A tryptophan set in a loop, with leucine and isoleucine nearby, marks the binding site on this target, a RelE family toxin from a type II toxin-antitoxin system of Actinotignum. The binder is an 89-residue helical miniprotein. All structures here are computed, and each outcome is inferred from them, not measured.

Target: MRWCVILAWKISVTAEAGKSLGRLDPSISKRIAAFIRELGSLSDPRLRGKALTGNRAGFWRYRVGNYRIIARIMEQELCVVIVSISHRRDIYQTR

Starting binder: SRREKLLKLLKKLESQVKSAKKDKKSKGAFSDEKRERLLNLIKNITKALLAGESIPKVKRMMRIVLRNLKKYNPNSKPFVKEARKILKQ

Structure prediction before any mutation:
């Protein structure tokens, strides 16, 4: 028997982000996946993240440990699209 | 009060979403899944309002529900128009 909870926001993961998630150590992959599910349960997934500016305006950034998650929020679809997951190596060059 | 007006509107919005007719066999149209997502979003917005979330943010989230309801259930257009008037206040 399978439990399926339908969240307020649908989570969609790009092929690239999914491959990145699959290459991670299982413990960090589980943490990131749990965070992503939590986004779907919010009234506004923007509450946990930071809007990007400049050439990346329209995207949102989230952090889990040393990893950065980039997402686009599609309001008309009630969907959060996870675009990329990357390590924040060389982060001291950004604020 | 403004919060009481928004609470009343959220209850009407919930009723509209519950009673919206299912679109027959159209993928990506108003499905049982889309209905459940909207109902859960309404519940989350109501909790935020009761917890003291700012009125502008609550209204913004309510506009998201209205946009989705109108898109996936065009019969709701008159309700959506009236609801938007209330939110403009």
């Amino acid at each position: 028997m399978r439990w399926c909870v339908i969240l307020a926001w649908k989570i969609s993961v790009t092929a690239e982000a999914g491959k990145s998630l699959g290459r991670l150590d299982p413990s960090i992959s589980k943490r990131i996946a749990a965070f992503i599910r939590e986004l779907g349960s919010l009234s506004d997934p923007r509450l946990r993240g930071k809007a990007l500016t400049g050439n990346r305006a329209g995207f949102w950034r989230y952090r889990v440990g040393n990893y950065r998650i980039i997402a686009r929020i599609m309001e008309q679809e009630l969907c959060v699209v996870i675009v990329s997951i990357s390590h924040r190596r060389d982060i001291y060059q950004t604020r | 009060s403004r919060r009481e007006k928004l609470l009343k509107l959220l209850k009407k919005l919930e009723s509209q979403v519950k009673s919206a007719k299912k679109d027959k066999k159209s993928k990506g149209a108003f499905s049982d899944e889309k209905r459940e997502r909207l109902l859960n979003l309404i519940k989350n917005i109501t909790k935020a309002l009761l917890a003291g979330e700012s009125i502008p943010k609550v209204k913004r989230m309510m506009r998201i529900v209205l946009r989705n309801l109108k898109k996936y259930n065009p019969n709701s257009k008159p309700f959506v128009k009236e609801a938007r008037k209330i939110l403009k206040q």

Replacements are always in the binder, and the residues they contact belong to the target. Each mutant is compared with the parent sequence, the best design so far.

The first mutant combines Arg37Trp, Arg60Trp and Ile64His. Arg37, in helix 2, lies against target Ile6, Ala8 and Lys10 and hydrogen-bonds to the Leu7 backbone. In helix 3, Arg60 forms a salt bridge with Glu75, while Ile64 touches Trp9 and Glu75. These replacements are expected to weaken binding greatly, and the parent stays. No reliable pose emerges; losing both arginines' polar contacts may contribute.

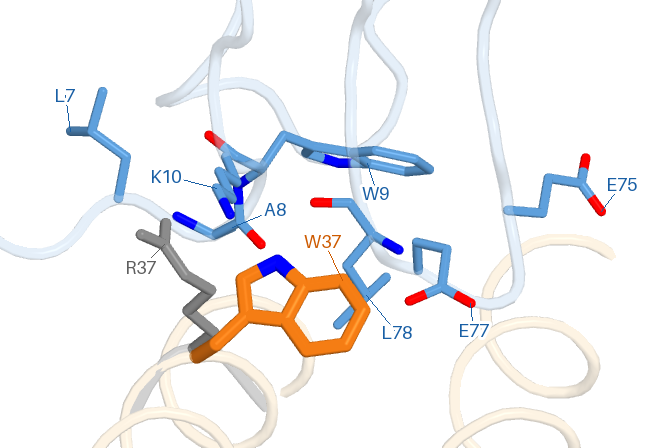
Arg37Trp laid onto the parent's pose near target Leu7, Ala8 and Lys10, with the old side chain gray, the new one orange and target residues blue. Here and below, any dashes link polar atoms that lie close in one sampled model; the text counts only contacts that most of the models share.

Lys71Ile and Tyr72Arg alter helix 3, where both original residues graze target Gln76. Predicted affinity is lower, so both are dropped. The pose is uncertain, and such faint original contacts explain little.

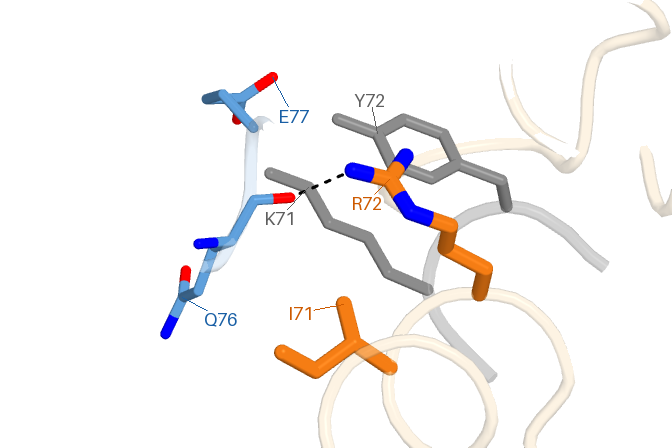
Tyr72Arg and Lys71Ile beside target Gln76 and Glu77.

Ala48Asp changes a helix 2 residue with no steady partner, and Lys71Arg changes the lysine skimming Gln76 and Glu77. The modelled complex seems more tightly bound, and this mutant becomes the parent. Asp48 hydrogen-bonds to target Ser43, and Arg71 to Gln76. A carboxylate suits a serine hydroxyl, and arginine offers several donors to an amide, so either could help.

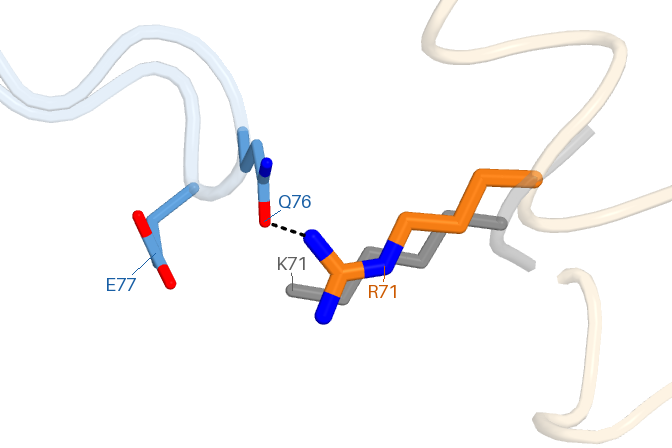
Lys71Arg beside target Gln76 and Glu77.

Lys34Met replaces a helix 2 lysine that brushes target residues 76 to 78, while Asp48Ala removes the Ser43 partner. The predicted advantage goes to the parent. Met34 finds no steady contact, Ala48 hardly reaches Ser43, and binder Arg37 switches backbone partners. The lost serine bond is a plausible cause.

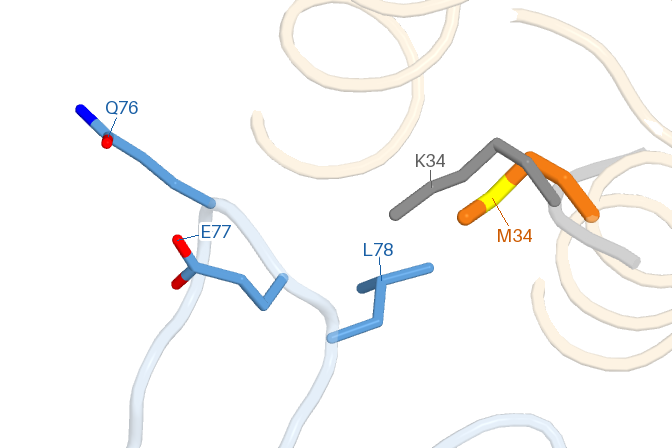
Lys34Met near target Gln76, Glu77 and Leu78.

Arg37Leu and Asp48Leu put leucines in place of the residues bonding to the Leu7 backbone and Ser43. They make for a much worse predicted binder and are discarded. No dependable pose remains, perhaps because leucine side chains can supply neither hydrogen bond.

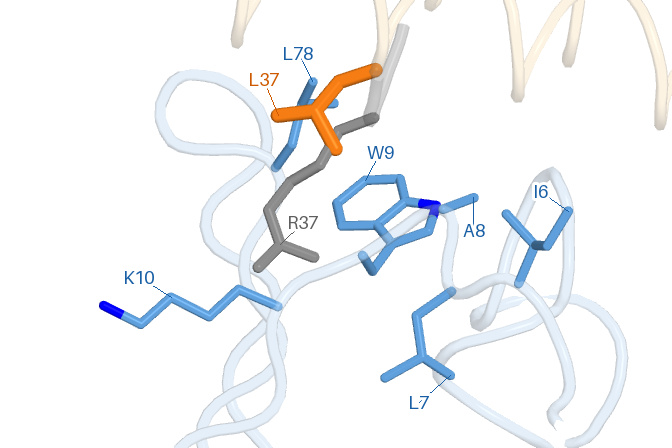
Arg37Leu near target Ile6, Leu7, Ala8 and Lys10.

Asp48Arg and Arg71Ile replace the partners of Ser43 and Gln76. Computed affinity declines, and the parent stands. Arg48 scarcely meets Ser43, and Ile71 touches Gln76 without bonding to it. Contacts gained elsewhere apparently cannot repay these losses.

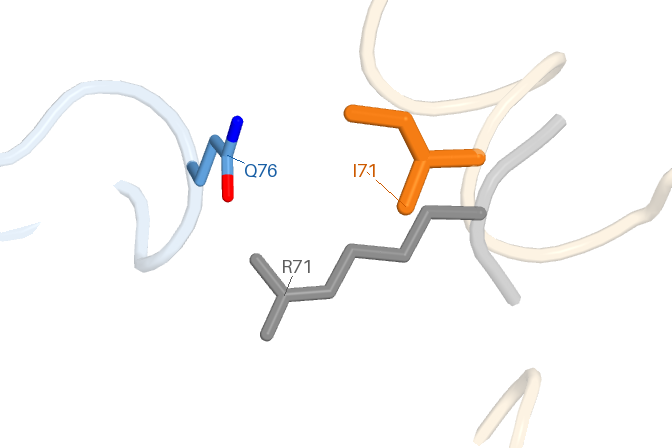
Arg71Ile beside target Gln76.

Leu38Phe and Leu41Lys alter helix 2, where Leu38 rests on target Leu78 and Leu41 on Ala8 and Ser43. Binding is expected to weaken sharply, so neither is kept. The pose is unresolved; crowding by the ring or burial of the charge could be responsible.

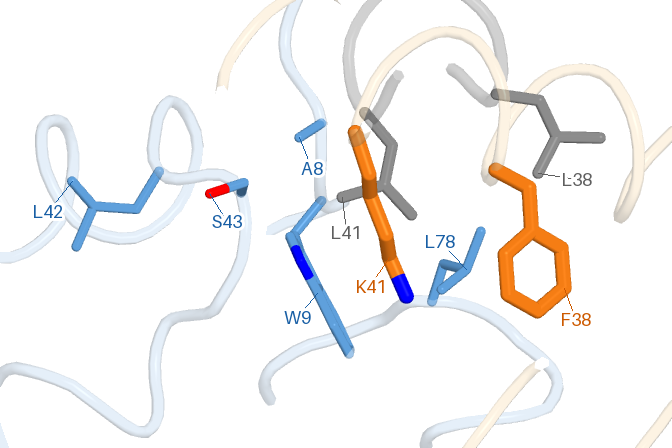
Leu41Lys and Leu38Phe near target Ala8, Ser43 and Leu78.

The next mutant carries Arg37Tyr, Asn44Pro and Met61Phe. Arg37 bonds to the Leu7 backbone, Asn44 in helix 2 to the Ser41 backbone, and Met61 in helix 3 touches Asp44. Predicted affinity is far lower, and the parent remains. No convincing pose appears. Proline may disrupt the helix, although the arginine's loss is equally suspect.

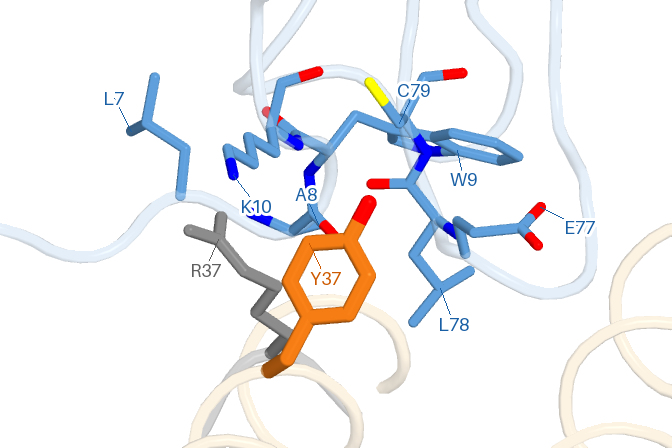
Arg37Tyr laid onto the parent's pose near target Leu7, Ala8 and Lys10.

Glu36Lys reverses a helix 2 charge beside target Ile6, and Leu41Lys changes the leucine against Ala8 and Ser43. The modelled complex seems far more loosely bound, and the mutant is set aside. Its pose is again uncertain. Both Lys41 mutants fare badly, suggesting that this position needs a nonpolar side chain.

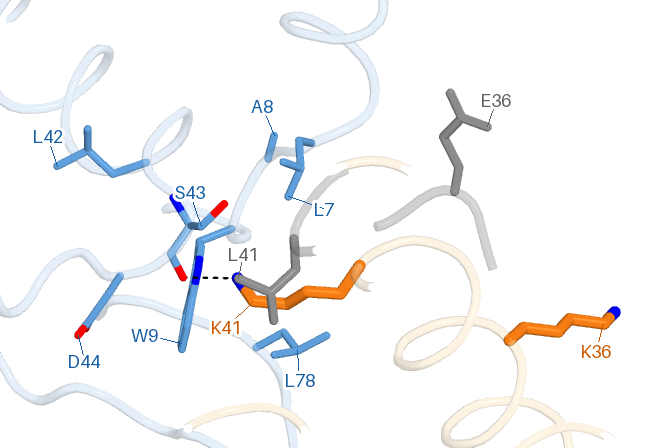
Leu41Lys and Glu36Lys near target Leu7, Ala8 and Ser43.

Glu33Ala shortens a helix 2 residue touching Ile6. Asn68Phe replaces a helix 3 residue that bonds to the Glu75 backbone and touches Leu78. The binding prediction favors the parent, which stays. Ala33 nearly loses Ile6, while Phe68 lies against Glu77 and Leu78. That packing may be a poor exchange for a hydrogen bond.

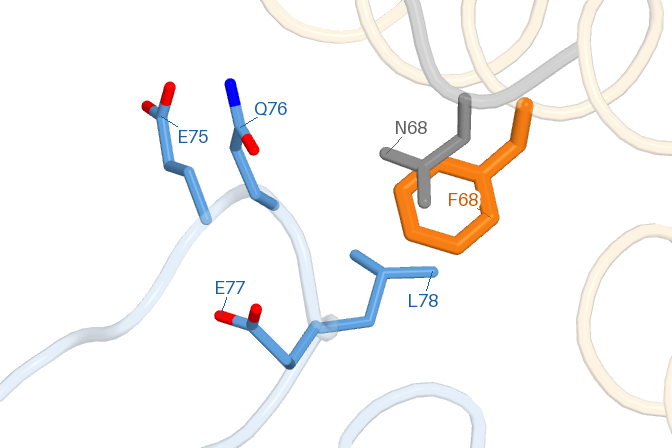
Asn68Phe among target Glu75, Glu77 and Leu78.

Lys21Pro, Lys34Met and Tyr72Arg come together. Lys21 sits in a loop without steady target contact, Lys34 grazes residues 76 to 78, and Tyr72 now bonds to the Gln76 backbone. The result is a better predicted binder and the new parent. Pro21 remains free of the target, Met34 only brushes it, and Arg72 keeps the bond. Binder Arg37 shifts to the Glu77 and Leu78 backbone, but it did so in a weaker mutant too, so the contacts leave the gain unexplained.

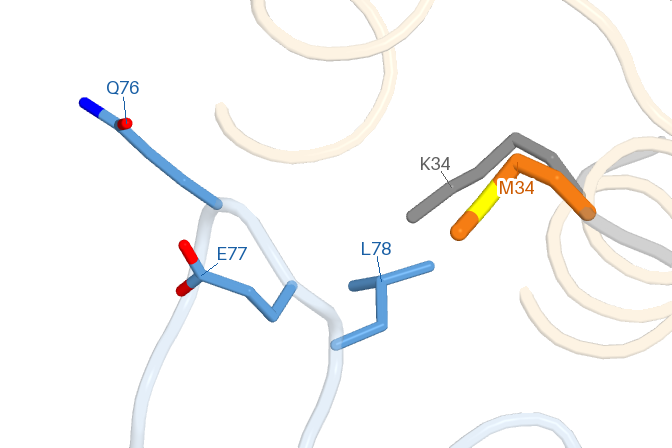
Lys34Met near target Gln76, Glu77 and Leu78.

Arg37Tyr removes the arginine now bonding to the Glu77 and Leu78 backbone, and Arg71Ala shortens one that here only skims Gln76 and Glu77. Computed affinity falls steeply, and both are dropped. No trustworthy pose results. Arg37 had more contacts to lose and is the likelier cause.

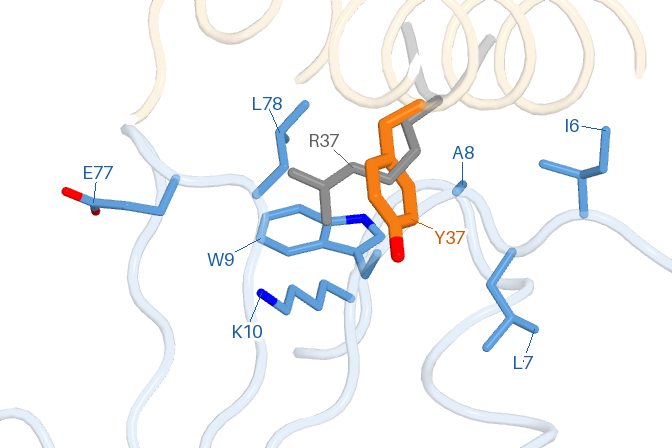
Arg37Tyr near target Ala8, Glu77 and Leu78.

Ser19Ala changes a helix 1 residue away from the target, and Ile64Val trims the side chain against Glu75. They are expected to improve binding and are carried forward. Val64 still touches Glu75, binder Met34 settles against Leu78, and Arg37 returns to the Leu7 backbone. Alanine may stabilize its helix, or valine may allow a closer fit.

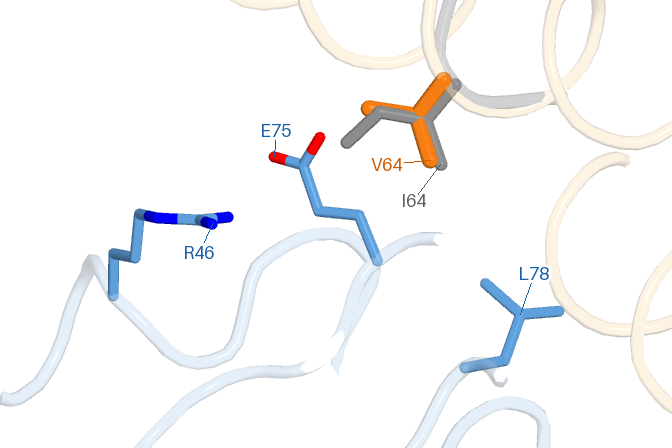
Ile64Val near target Arg46, Glu75 and Leu78.

Arg37Leu and Asp48Glu change the partners of the Leu7 backbone and Ser43. Predicted affinity is much lower, so the parent holds. Glu48 preserves the serine bond, whereas Leu37 touches Ala8 and Leu78 but makes no hydrogen bond. This points more directly to the arginine's importance.

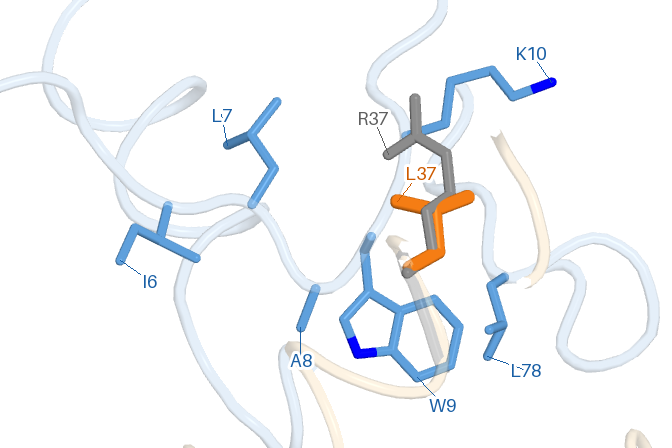
Arg37Leu near target Leu7, Ala8 and Leu78.

Met34Lys, Met61His and Asn68Thr replace residues that respectively touch Leu78, touch Asp44 and bond to the Glu75 backbone. The modelled complex seems much looser, and none is retained. Lys34 gains a salt bridge with Glu77 and His61 touches Ser43 and Asp44, but Thr68 hardly reaches Glu75. Both mutants lacking Asn68 lose ground, which implicates its hydrogen bond.

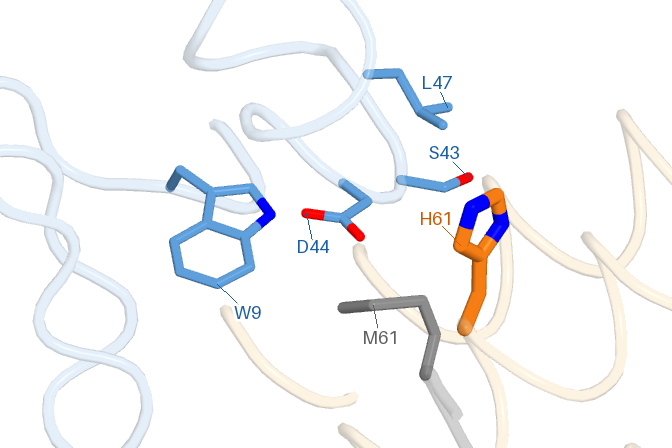
Met61His near target Ser43, Asp44 and Leu47.

Phe30Met alters a loop residue with no steady partner, and Met61Phe alters the methionine against Asp44. The predicted advantage goes to the mutant, which becomes the parent. Met30 stays clear of the target, while Phe61 spreads across Ser43, Asp44 and Leu47. Its broader nonpolar contact probably helps, and the earlier Phe61 mutant may have suffered from its accompanying replacements.

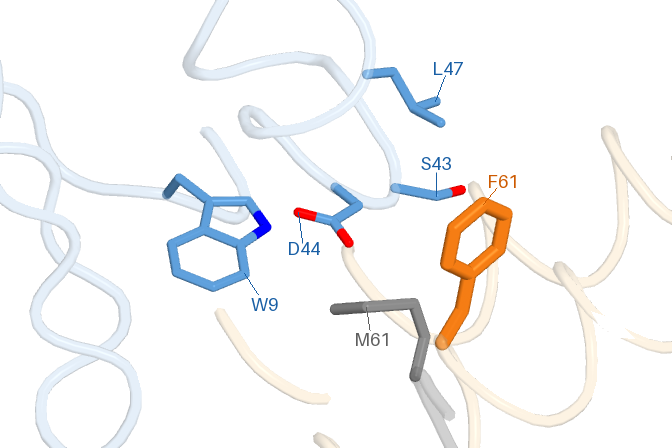
Met61Phe near target Ser43, Asp44 and Leu47.

This mutant is the best overall, with a confidently modelled interface and predicted binding far better than the starting binder's. It carries Ser19Ala, Lys21Pro, Phe30Met, Lys34Met, Ala48Asp, Met61Phe, Ile64Val, Lys71Arg and Tyr72Arg.

Final binder: SRREKLLKLLKKLESQVKAAPKDKKSKGAMSDEMRERLLNLIKNITKDLLAGESIPKVKRFMRVVLRNLKRRNPNSKPFVKEARKILKQ

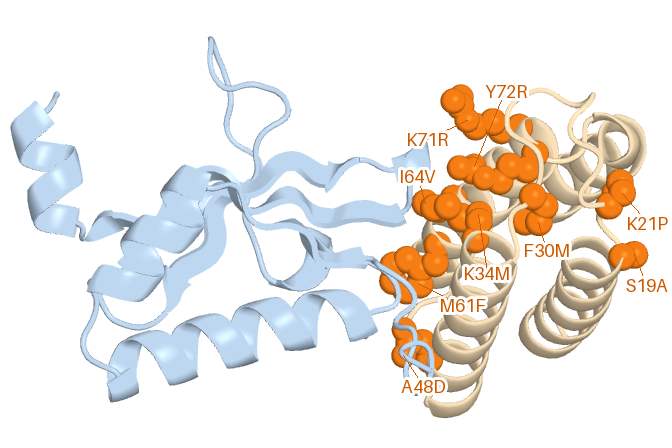
The final complex, with the target pale blue, the binder pale orange and changed side chains as orange spheres.

The predictions favor two binder helices that combine nonpolar packing with hydrogen bonds to the target's backbone, although no replacement was tested alone. In helix 2, they favor arginine at 37, which can reach the backbone at Leu7 or at Glu77 and Leu78. Leucines at 38 and 41 cover target Leu78 and Ala8, asparagines at 40 and 44 bond to the backbone, and aspartate at 48 meets Ser43. In helix 3, they favor phenylalanine at 61 against Leu47, a compact valine at 64 beside Trp9, asparagine at 68 for the Glu75 backbone, and arginines at 67, 71 and 72 facing Glu75 and Gln76. The changes to avoid, on the same computed evidence, are leucine or aromatic residues at 37, lysine at 41, proline within helix 2, and side chains that give up the hydrogen bonds at 48 and 68.